Engineer: The target is mitochondrial succinate dehydrogenase assembly factor 2 from Dictyostelium discoideum: MFKSIKQIKSSIGFITTNTTRRNFCSNKIGGFTIKNVEDESKIKINNEISEIEKLRKKLLYQSKERGMLENDLLLGSFATLNIHKLTESQLRDYNLLLQQPDPDIFNWILKKAEVPEEFETEVLKLVQHHCKNDPLGYTRK

The starting nanobody, numbered sequentially along its chain, is: QVQLVETGGGLVQPGGSLRLSCTASGFTIDGYFMNWVRQAPGKGLEWLSGILTALDKSYYADSVKGRFTISRDNAKNTLYLQMNSLQPDDTAVYFCAKPESILHFILSGGLEYEYWGQGTQVTVSS

Predicted starting complex, target first:
Amino acid sequence: MFKSIKQIKSSIGFITTNTTRRNFCSNKIGGFTIKNVEDESKIKINNEISEIEKLRKKLLYQSKERGMLENDLLLGSFATLNIHKLTESQLRDYNLLLQQPDPDIFNWILKKAEVPEEFETEVLKLVQHHCKNDPLGYTRK
Amino acid sequence: QVQLVETGGGLVQPGGSLRLSCTASGFTIDGYFMNWVRQAPGKGLEWLSGILTALDKSYYADSVKGRFTISRDNAKNTLYLQMNSLQPDDTAVYFCAKPESILHFILSGGLEYEYWGQGTQVTVSS
Repeated sequence: MFKSIKQIKSSIGFITTNTTRRNFCSNKIGGFTIKNVEDESKIKINNEISEIEKLRKKLLYQSKERGMLENDLLLGSFATLNIHKLTESQLRDYNLLLQQPDPDIFNWILKKAEVPEEFETEVLKLVQHHCKNDPLGYTRK
Repeated sequence: QVQLVETGGGLVQPGGSLRLSCTASGFTIDGYFMNWVRQAPGKGLEWLSGILTALDKSYYADSVKGRFTISRDNAKNTLYLQMNSLQPDDTAVYFCAKPESILHFILSGGLEYEYWGQGTQVTVSS
């Protein structure tokens, strides 16, 4: 469970913790050293999974609670359907997008205005696609 | 065949309350953004309220916020509008409506819909 998540390995930057004593085991014996490093790595991996999941919950809430009905409908439906599928990098890009003024977001996600380079991200393209293709899929041919 | 049927309109005194119902057939309202709109005599359409299950949210025009409540009963495939504190300016034909898509709703400013009911008359008069 905790050991196989590739994103977590790239985001850990780990092996050490500032937490003393409780998490520390003796490093004097090679097997114990390996065991101690593995235990600290698991703690850091679990903390980063927890922070990523907190970010998903925050962004889902923020997508549904805009100051514009239009953005509630478009961003809220996007997040409801897709937030669980977004990578950590996409979540961070989405977070930055959602910090922008709602009129700007609206114009960018509907392609009514040119998107600043820093917001030309994969997640923006996913949102734009979502908006164009009926967010809840009730358009039929 | 798709059909929306509104009921529950009538004559009410200022300050009174009414509850409108809209029963759908030919589709399941649970999957869609469902709306109430009205048309006062000699006026254009006015969007009042919408509900979307996927967001677990209801939305209101400023003119009715705090007085009207949209809800649904999926088992009965029925949309409701509870209207409180009614005033003469609320006199209109009330329709439930389903837009073709969320994008079409947004781009039309809440004025274009794929399906409508026949409407139910609400008259607020002393």

Analyst: However plausible, these structures and binding effects are computed, not measured.

Engineer: Imagine the binder with only F33V, P99Y and E100L. Its F33 rests against target L73 and makes a backbone hydrogen bond to target Y138, which P99 and E100 only graze. How would affinity compare?

Analyst: Predicted affinity is far lower, so the start remains the incumbent. No reliable binding arrangement emerges. Valine may cover target L73 poorly, but the two CDR3 mutations could also be responsible.

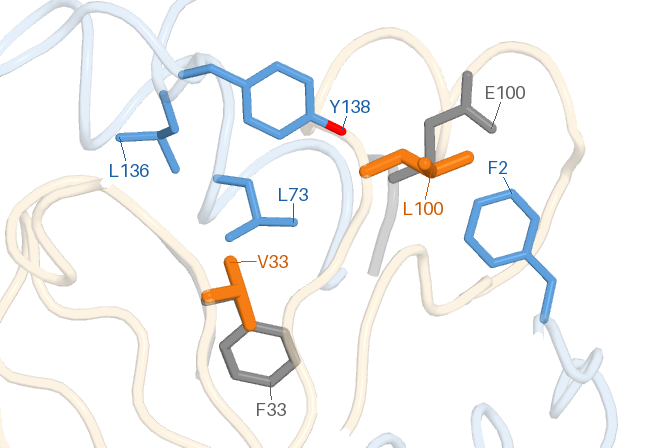
E100L and F33V near target L73 and Y138, overlaying the old binder on the new pose, with old side chains gray, new ones orange and target residues blue. Here and below, any dashes link polar atoms that lie close in one sampled model; some don't hold up in repeat predictions, and the text doesn't count them.

Engineer: Does the L55I, I102L variant lose affinity? In CDR2, L55 contacts target K64, L73 and G76; in CDR3, I102 contacts target L73, P135, L136 and Y138.

Analyst: No, it gains predicted affinity and becomes the incumbent. I55 adds target D72, L102 retains only target L73 and Y138, and binder L52 now reaches that same L73. Both mutations preserve hydrophobicity while moving a branch, so better shape fit is plausible.

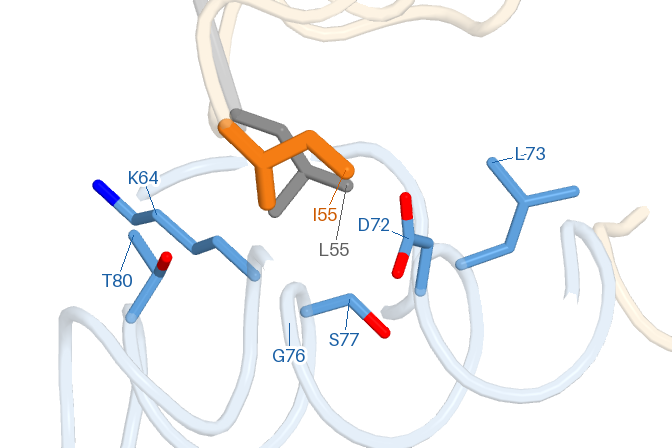
L55I beside target K64, D72, L73 and G76.

Engineer: Suppose we swap in I55V, P99E and I106K. I55 has those four neighbors, P99 has no stable partner, and I106 lies against target E70, L74 and F106. An upgrade?

Analyst: No, a large predicted downgrade, with no dependable pose. Lysine might complement target E70, but burying its charge against leucine and phenylalanine could be costly. Its effect isn't isolated.

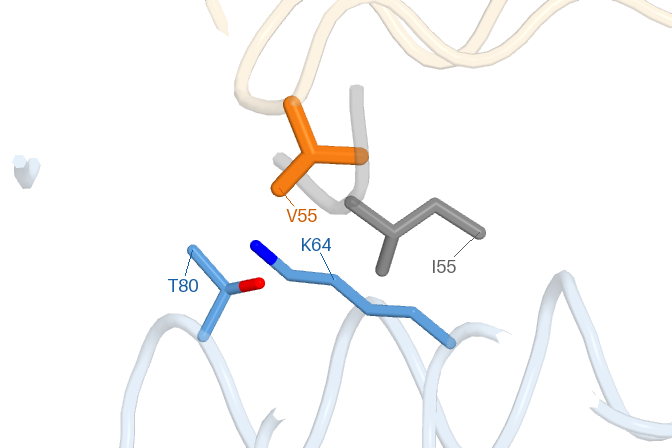
I55V near target K64 and T80, with the old binder overlaid on the new pose.

Engineer: What happens to binding with Y59N, P99L and E100M? Y59 touches target L69 and hydrogen-bonds to target D72. P99 lacks steady contacts, and E100 brushes target Y138.

Analyst: Predicted binding drops sharply, and the placement becomes uncertain. Losing the aromatic ring may matter, as may altering the base of CDR3.

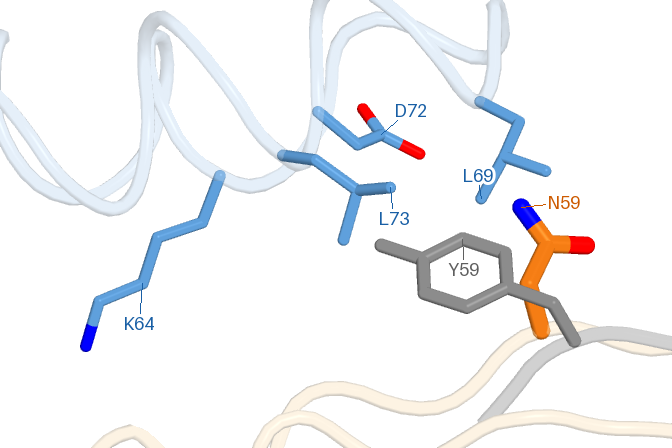
Y59N with target L69, D72 and L73.

Engineer: Is P99G with S101D an improvement? P99 still has no lasting contact, while S101 leans on target Y138.

Analyst: No, it's predicted to be on par, so the incumbent stays. D101 meets target P135 and the like-charged D134, while binder V2 and F27 pick up target Y138. Added contacts may offset the repulsion and the loss of binder Y59's hydrogen bond.

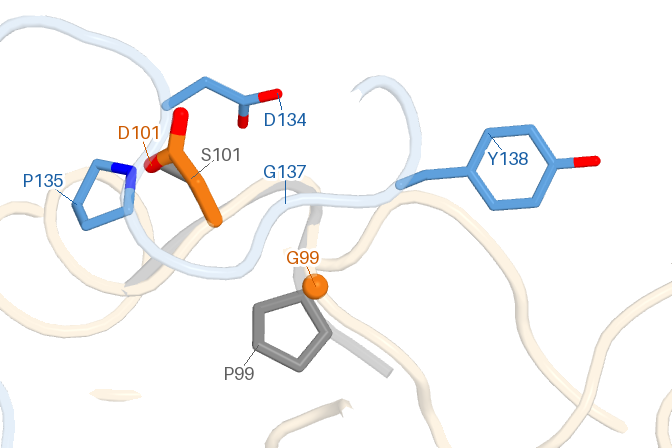
S101D and P99G near target D134, P135 and Y138.

Engineer: How does the CDR1 variant T28S, G31E, Y32H stack up? T28 has no steady partner, G31 skims target Y138, and Y32 sits against it.

Analyst: Ahead in the predictions, making it the incumbent. H32 hydrogen-bonds to target L136's backbone and touches the adjacent G137. S28 stays unengaged and E31 only grazes target L136. A compact polar ring may suit this loop's backbone, though the three mutations share the credit.

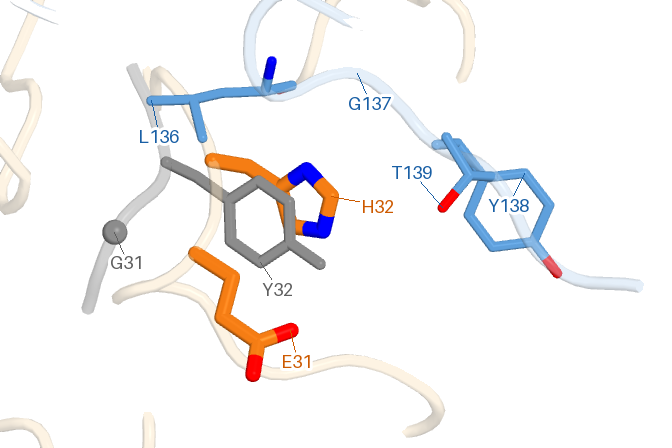
Y32H and G31E beside target L136, G137 and Y138.

Engineer: Imagine adding I55Y, Y59N and L107E. I55 contacts target K64, L73 and G76; Y59 contacts target L69 and D72; L107 hardly reaches target K112. How would affinity compare?

Analyst: It's predicted to be lower. Y55 adds target T80, N59 retains a hydrogen bond to target D72 but packs less, and E107 makes no stable contact. Binder H32 loses its hydrogen bond and L52 leaves target L73, suggesting the size changes disturb the wider fit.

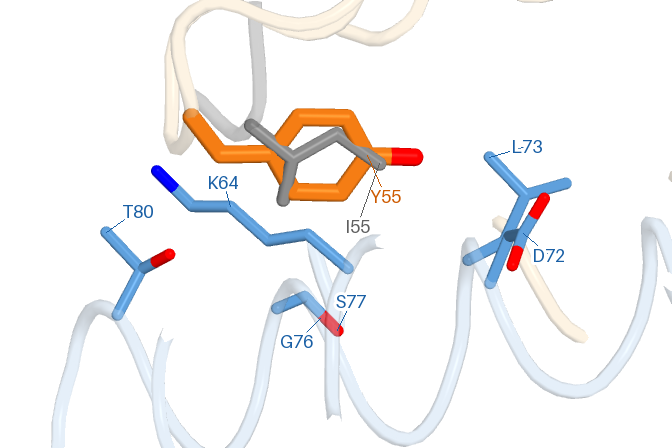
I55Y among target K64, L73, G76 and T80.

Engineer: Does the L52A, Y59F variant lose affinity? L52 spans target L73 and L136, while Y59 hydrogen-bonds to target D72.

Analyst: Probably, according to the prediction. A52 scarcely reaches either leucine. F59 lies against target L69, D72 and L73 but lacks the hydrogen-bonding hydroxyl. Either loss could matter, and binder H32's bond disappears too.

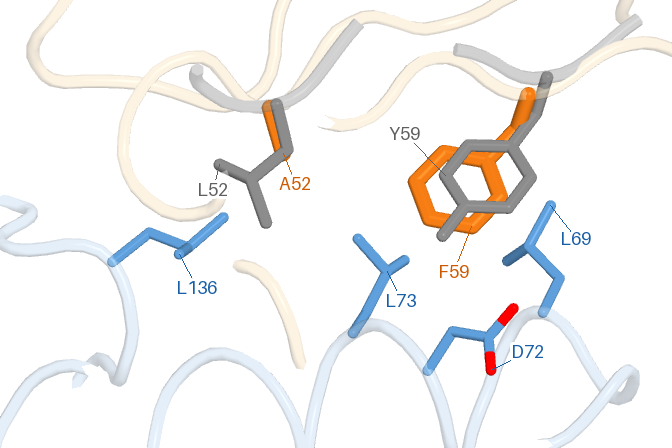
Y59F and L52A with target L69, D72, L73 and L136.

Engineer: Would E31L with I106H be an upgrade? E31 brushes target L136, and I106 nestles against target E70, L74 and F106.

Analyst: No, a steep predicted downgrade, without a trustworthy pose. Histidine, like lysine earlier, may be too polar for that largely hydrophobic patch, although neither appears as a lone mutation.

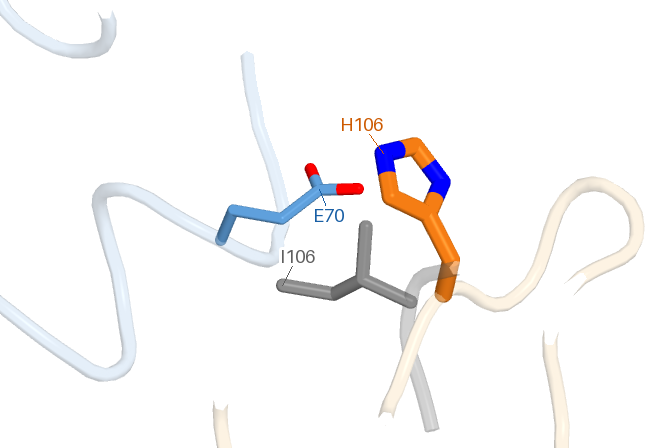
I106H near target E70, with the old binder overlaid on the new pose.

Engineer: What happens with F33I, L102D and E114M? F33 contacts target L73. L102 contacts target L73, P135 and L136, with a backbone-to-backbone bond to that proline. E114 has no regular partner.

Analyst: Modelled binding decreases greatly, and no convincing complex forms. Placing aspartate's charge between target leucines is a likely penalty, possibly compounded by removing binder F33's ring.

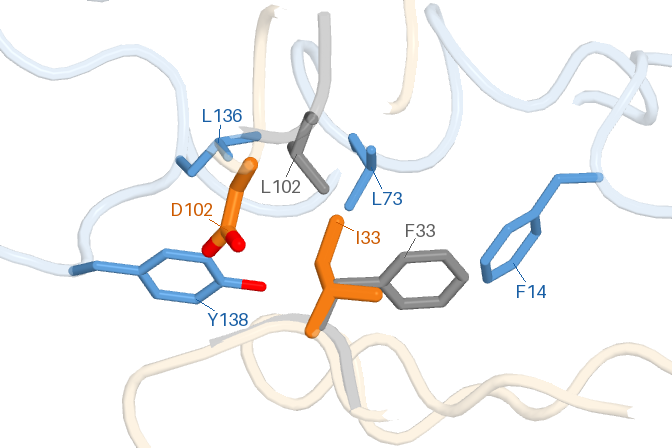
L102D and F33I near target L73, L136 and Y138, with the old binder overlaid on the new pose.

Engineer: Is G26Y, K57T, E100S an improvement? K57 forms salt bridges with target E65 and D72. G26 lacks stable contacts, and E100 skims target G137 and Y138.

Analyst: No, it's a big predicted step backward. The binder shifts, with T57 touching target K64, S100 grazing target T139 and Y26 unengaged. Short, neutral threonine cannot replace the salt bridges, which may help anchor the pose.

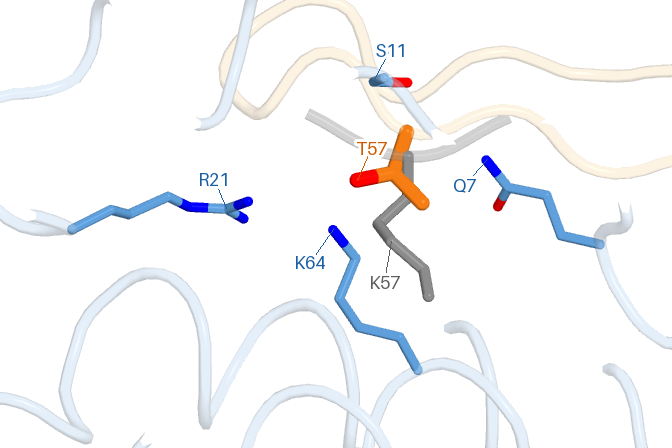
K57T with target Q7, S11, R21 and K64, overlaying the old binder on the new pose.

Engineer: How does A54L with H104S stack up? A54 only just reaches target T80 and L136; H104 has no consistent contact.

Analyst: Slightly ahead on predicted binding, so it becomes the incumbent. L54 reaches target S77, T80 and L81 on a helix, plus L136 on a loop, while S104 remains unengaged. Leucine plausibly fills space that alanine leaves open, though the mutations aren't separated.

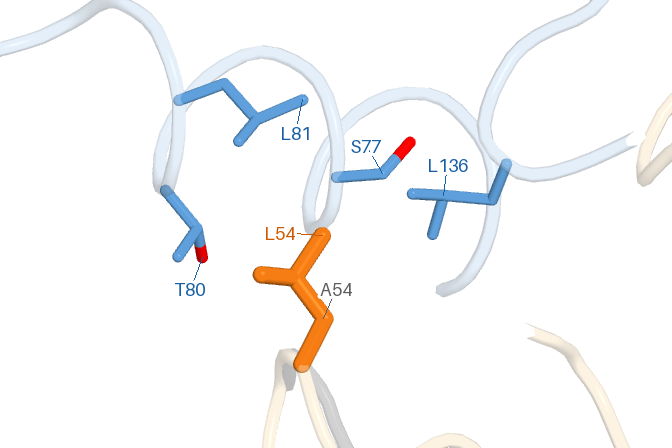
A54L among target S77, T80, L81 and L136.

Engineer: Imagine that incumbent with H32Y and L54G. H32 bonds to target L136's backbone, and L54 has those four contacts. How would affinity compare?

Analyst: Much lower, by prediction. The pose moves, Y32 returns to target Y138, and G54 offers only a backbone hydrogen bond to target T80. Removing leucine's packing and loosening CDR2 may add to the loss of histidine's bond.

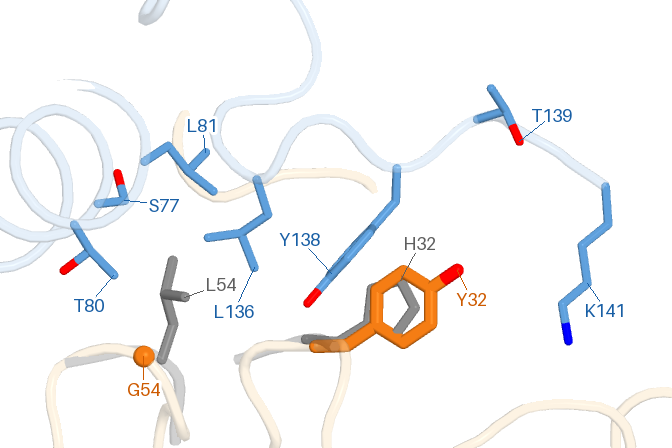
L54G and H32Y near target T80, L81, L136 and Y138.

Engineer: Does reverting with H32Y, I55L and L102I lose affinity? H32 has its backbone partner, I55 touches target K64 and G76, and L102 touches target L73 and L136.

Analyst: Yes, a slight loss is predicted. Y32 meets target L136 and Y138, L55 adds a backbone bond to target K64, and I102 adds target L74 and D134. Despite the missing histidine bond, contacts broaden, so they don't readily explain the decline.

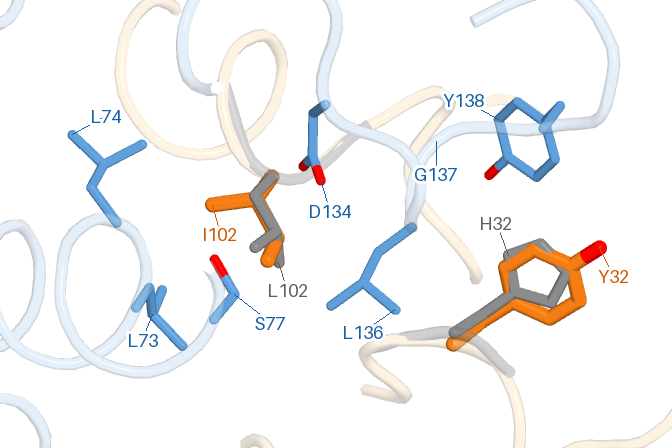
L102I and H32Y with target L73, D134, L136 and Y138.

Engineer: Suppose we swap in G26I, L54Y and E114F. G26 grazes target T139, E114 grazes target Y138, and L54 contacts target S77, T80, L81 and L136. An upgrade?

Analyst: No, a major predicted downgrade. Y54 keeps those neighbors, but I26 and F114 find no steady partners. The binder shifts, pulling L102 off target L136 and F105 off target L69. Tyrosine may be too bulky here, though the other mutations could contribute.

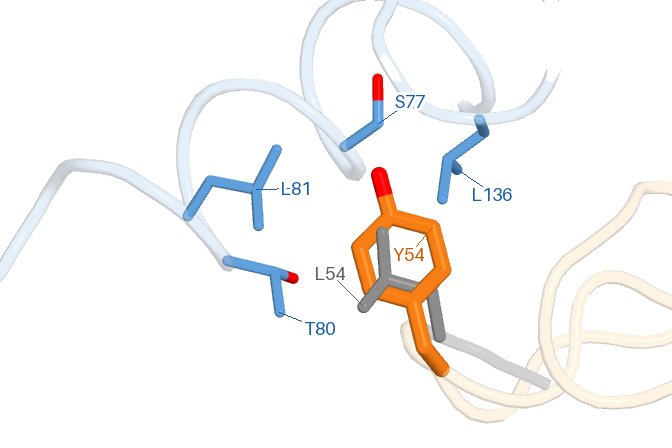
L54Y near target S77, T80, L81 and L136, with the old binder overlaid on the new pose.

Engineer: What happens with I55L, L102W and Y115L? I55 contacts target K64 and G76, L102 spans target L73 and L136, and Y115 brushes target T139.

Analyst: Expected binding falls steeply. W102 keeps both leucines and hydrogen-bonds to target D134, L55 retains only target G76, and L115 disengages. The pose changes and binder H32 loses its bond. Tryptophan's bulk may displace neighboring contacts, although it isn't the only change.

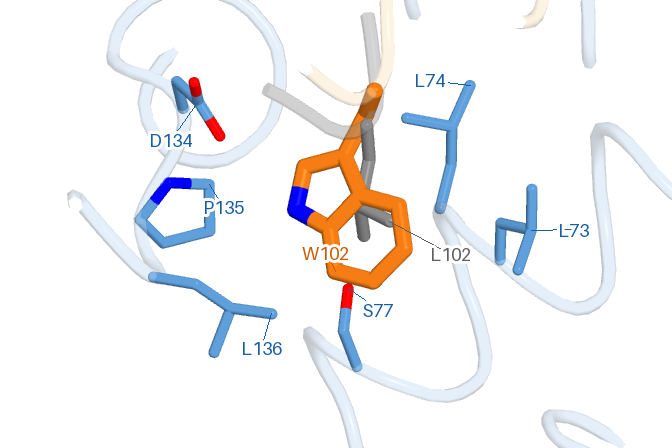
L102W beside target L73, D134 and L136.

Engineer: Which design is best overall?

Analyst: The incumbent carrying T28S, G31E, Y32H, A54L, L55I, I102L and H104S, predicted to bind far better than the start: QVQLVETGGGLVQPGGSLRLSCTASGFSIDEHFMNWVRQAPGKGLEWLSGILTLIDKSYYADSVKGRFTISRDNAKNTLYLQMNSLQPDDTAVYFCAKPESLLSFILSGGLEYEYWGQGTQVTVSS

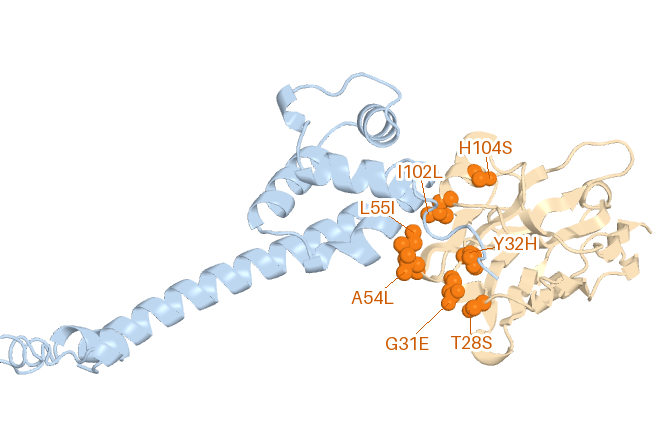
The final complex, with target pale blue, binder pale orange and side chains differing from the start as orange spheres.

Engineer: What does this target want from a binder?

Analyst: The predictions favor a closely fitted hydrophobic center. Binder F33, W47 and F105 cover target L69 and L73 with aromatic rings, while binder L52 and L102 link target L73 and L136. Medium aliphatic side chains suit binder positions 54, 55 and 106.

Around that center, they favor specific polar partners: lysine at 57 for target E65 and D72, tyrosine at 59 for target D72, and histidine at 32 for target L136's backbone.

They argue against charged or polar replacements at 102 and 106, large aromatics at 54, 55 and 102, and trimming 33, 52, 54, 57 or 59. Because every variant combines mutations, each preference remains an inference.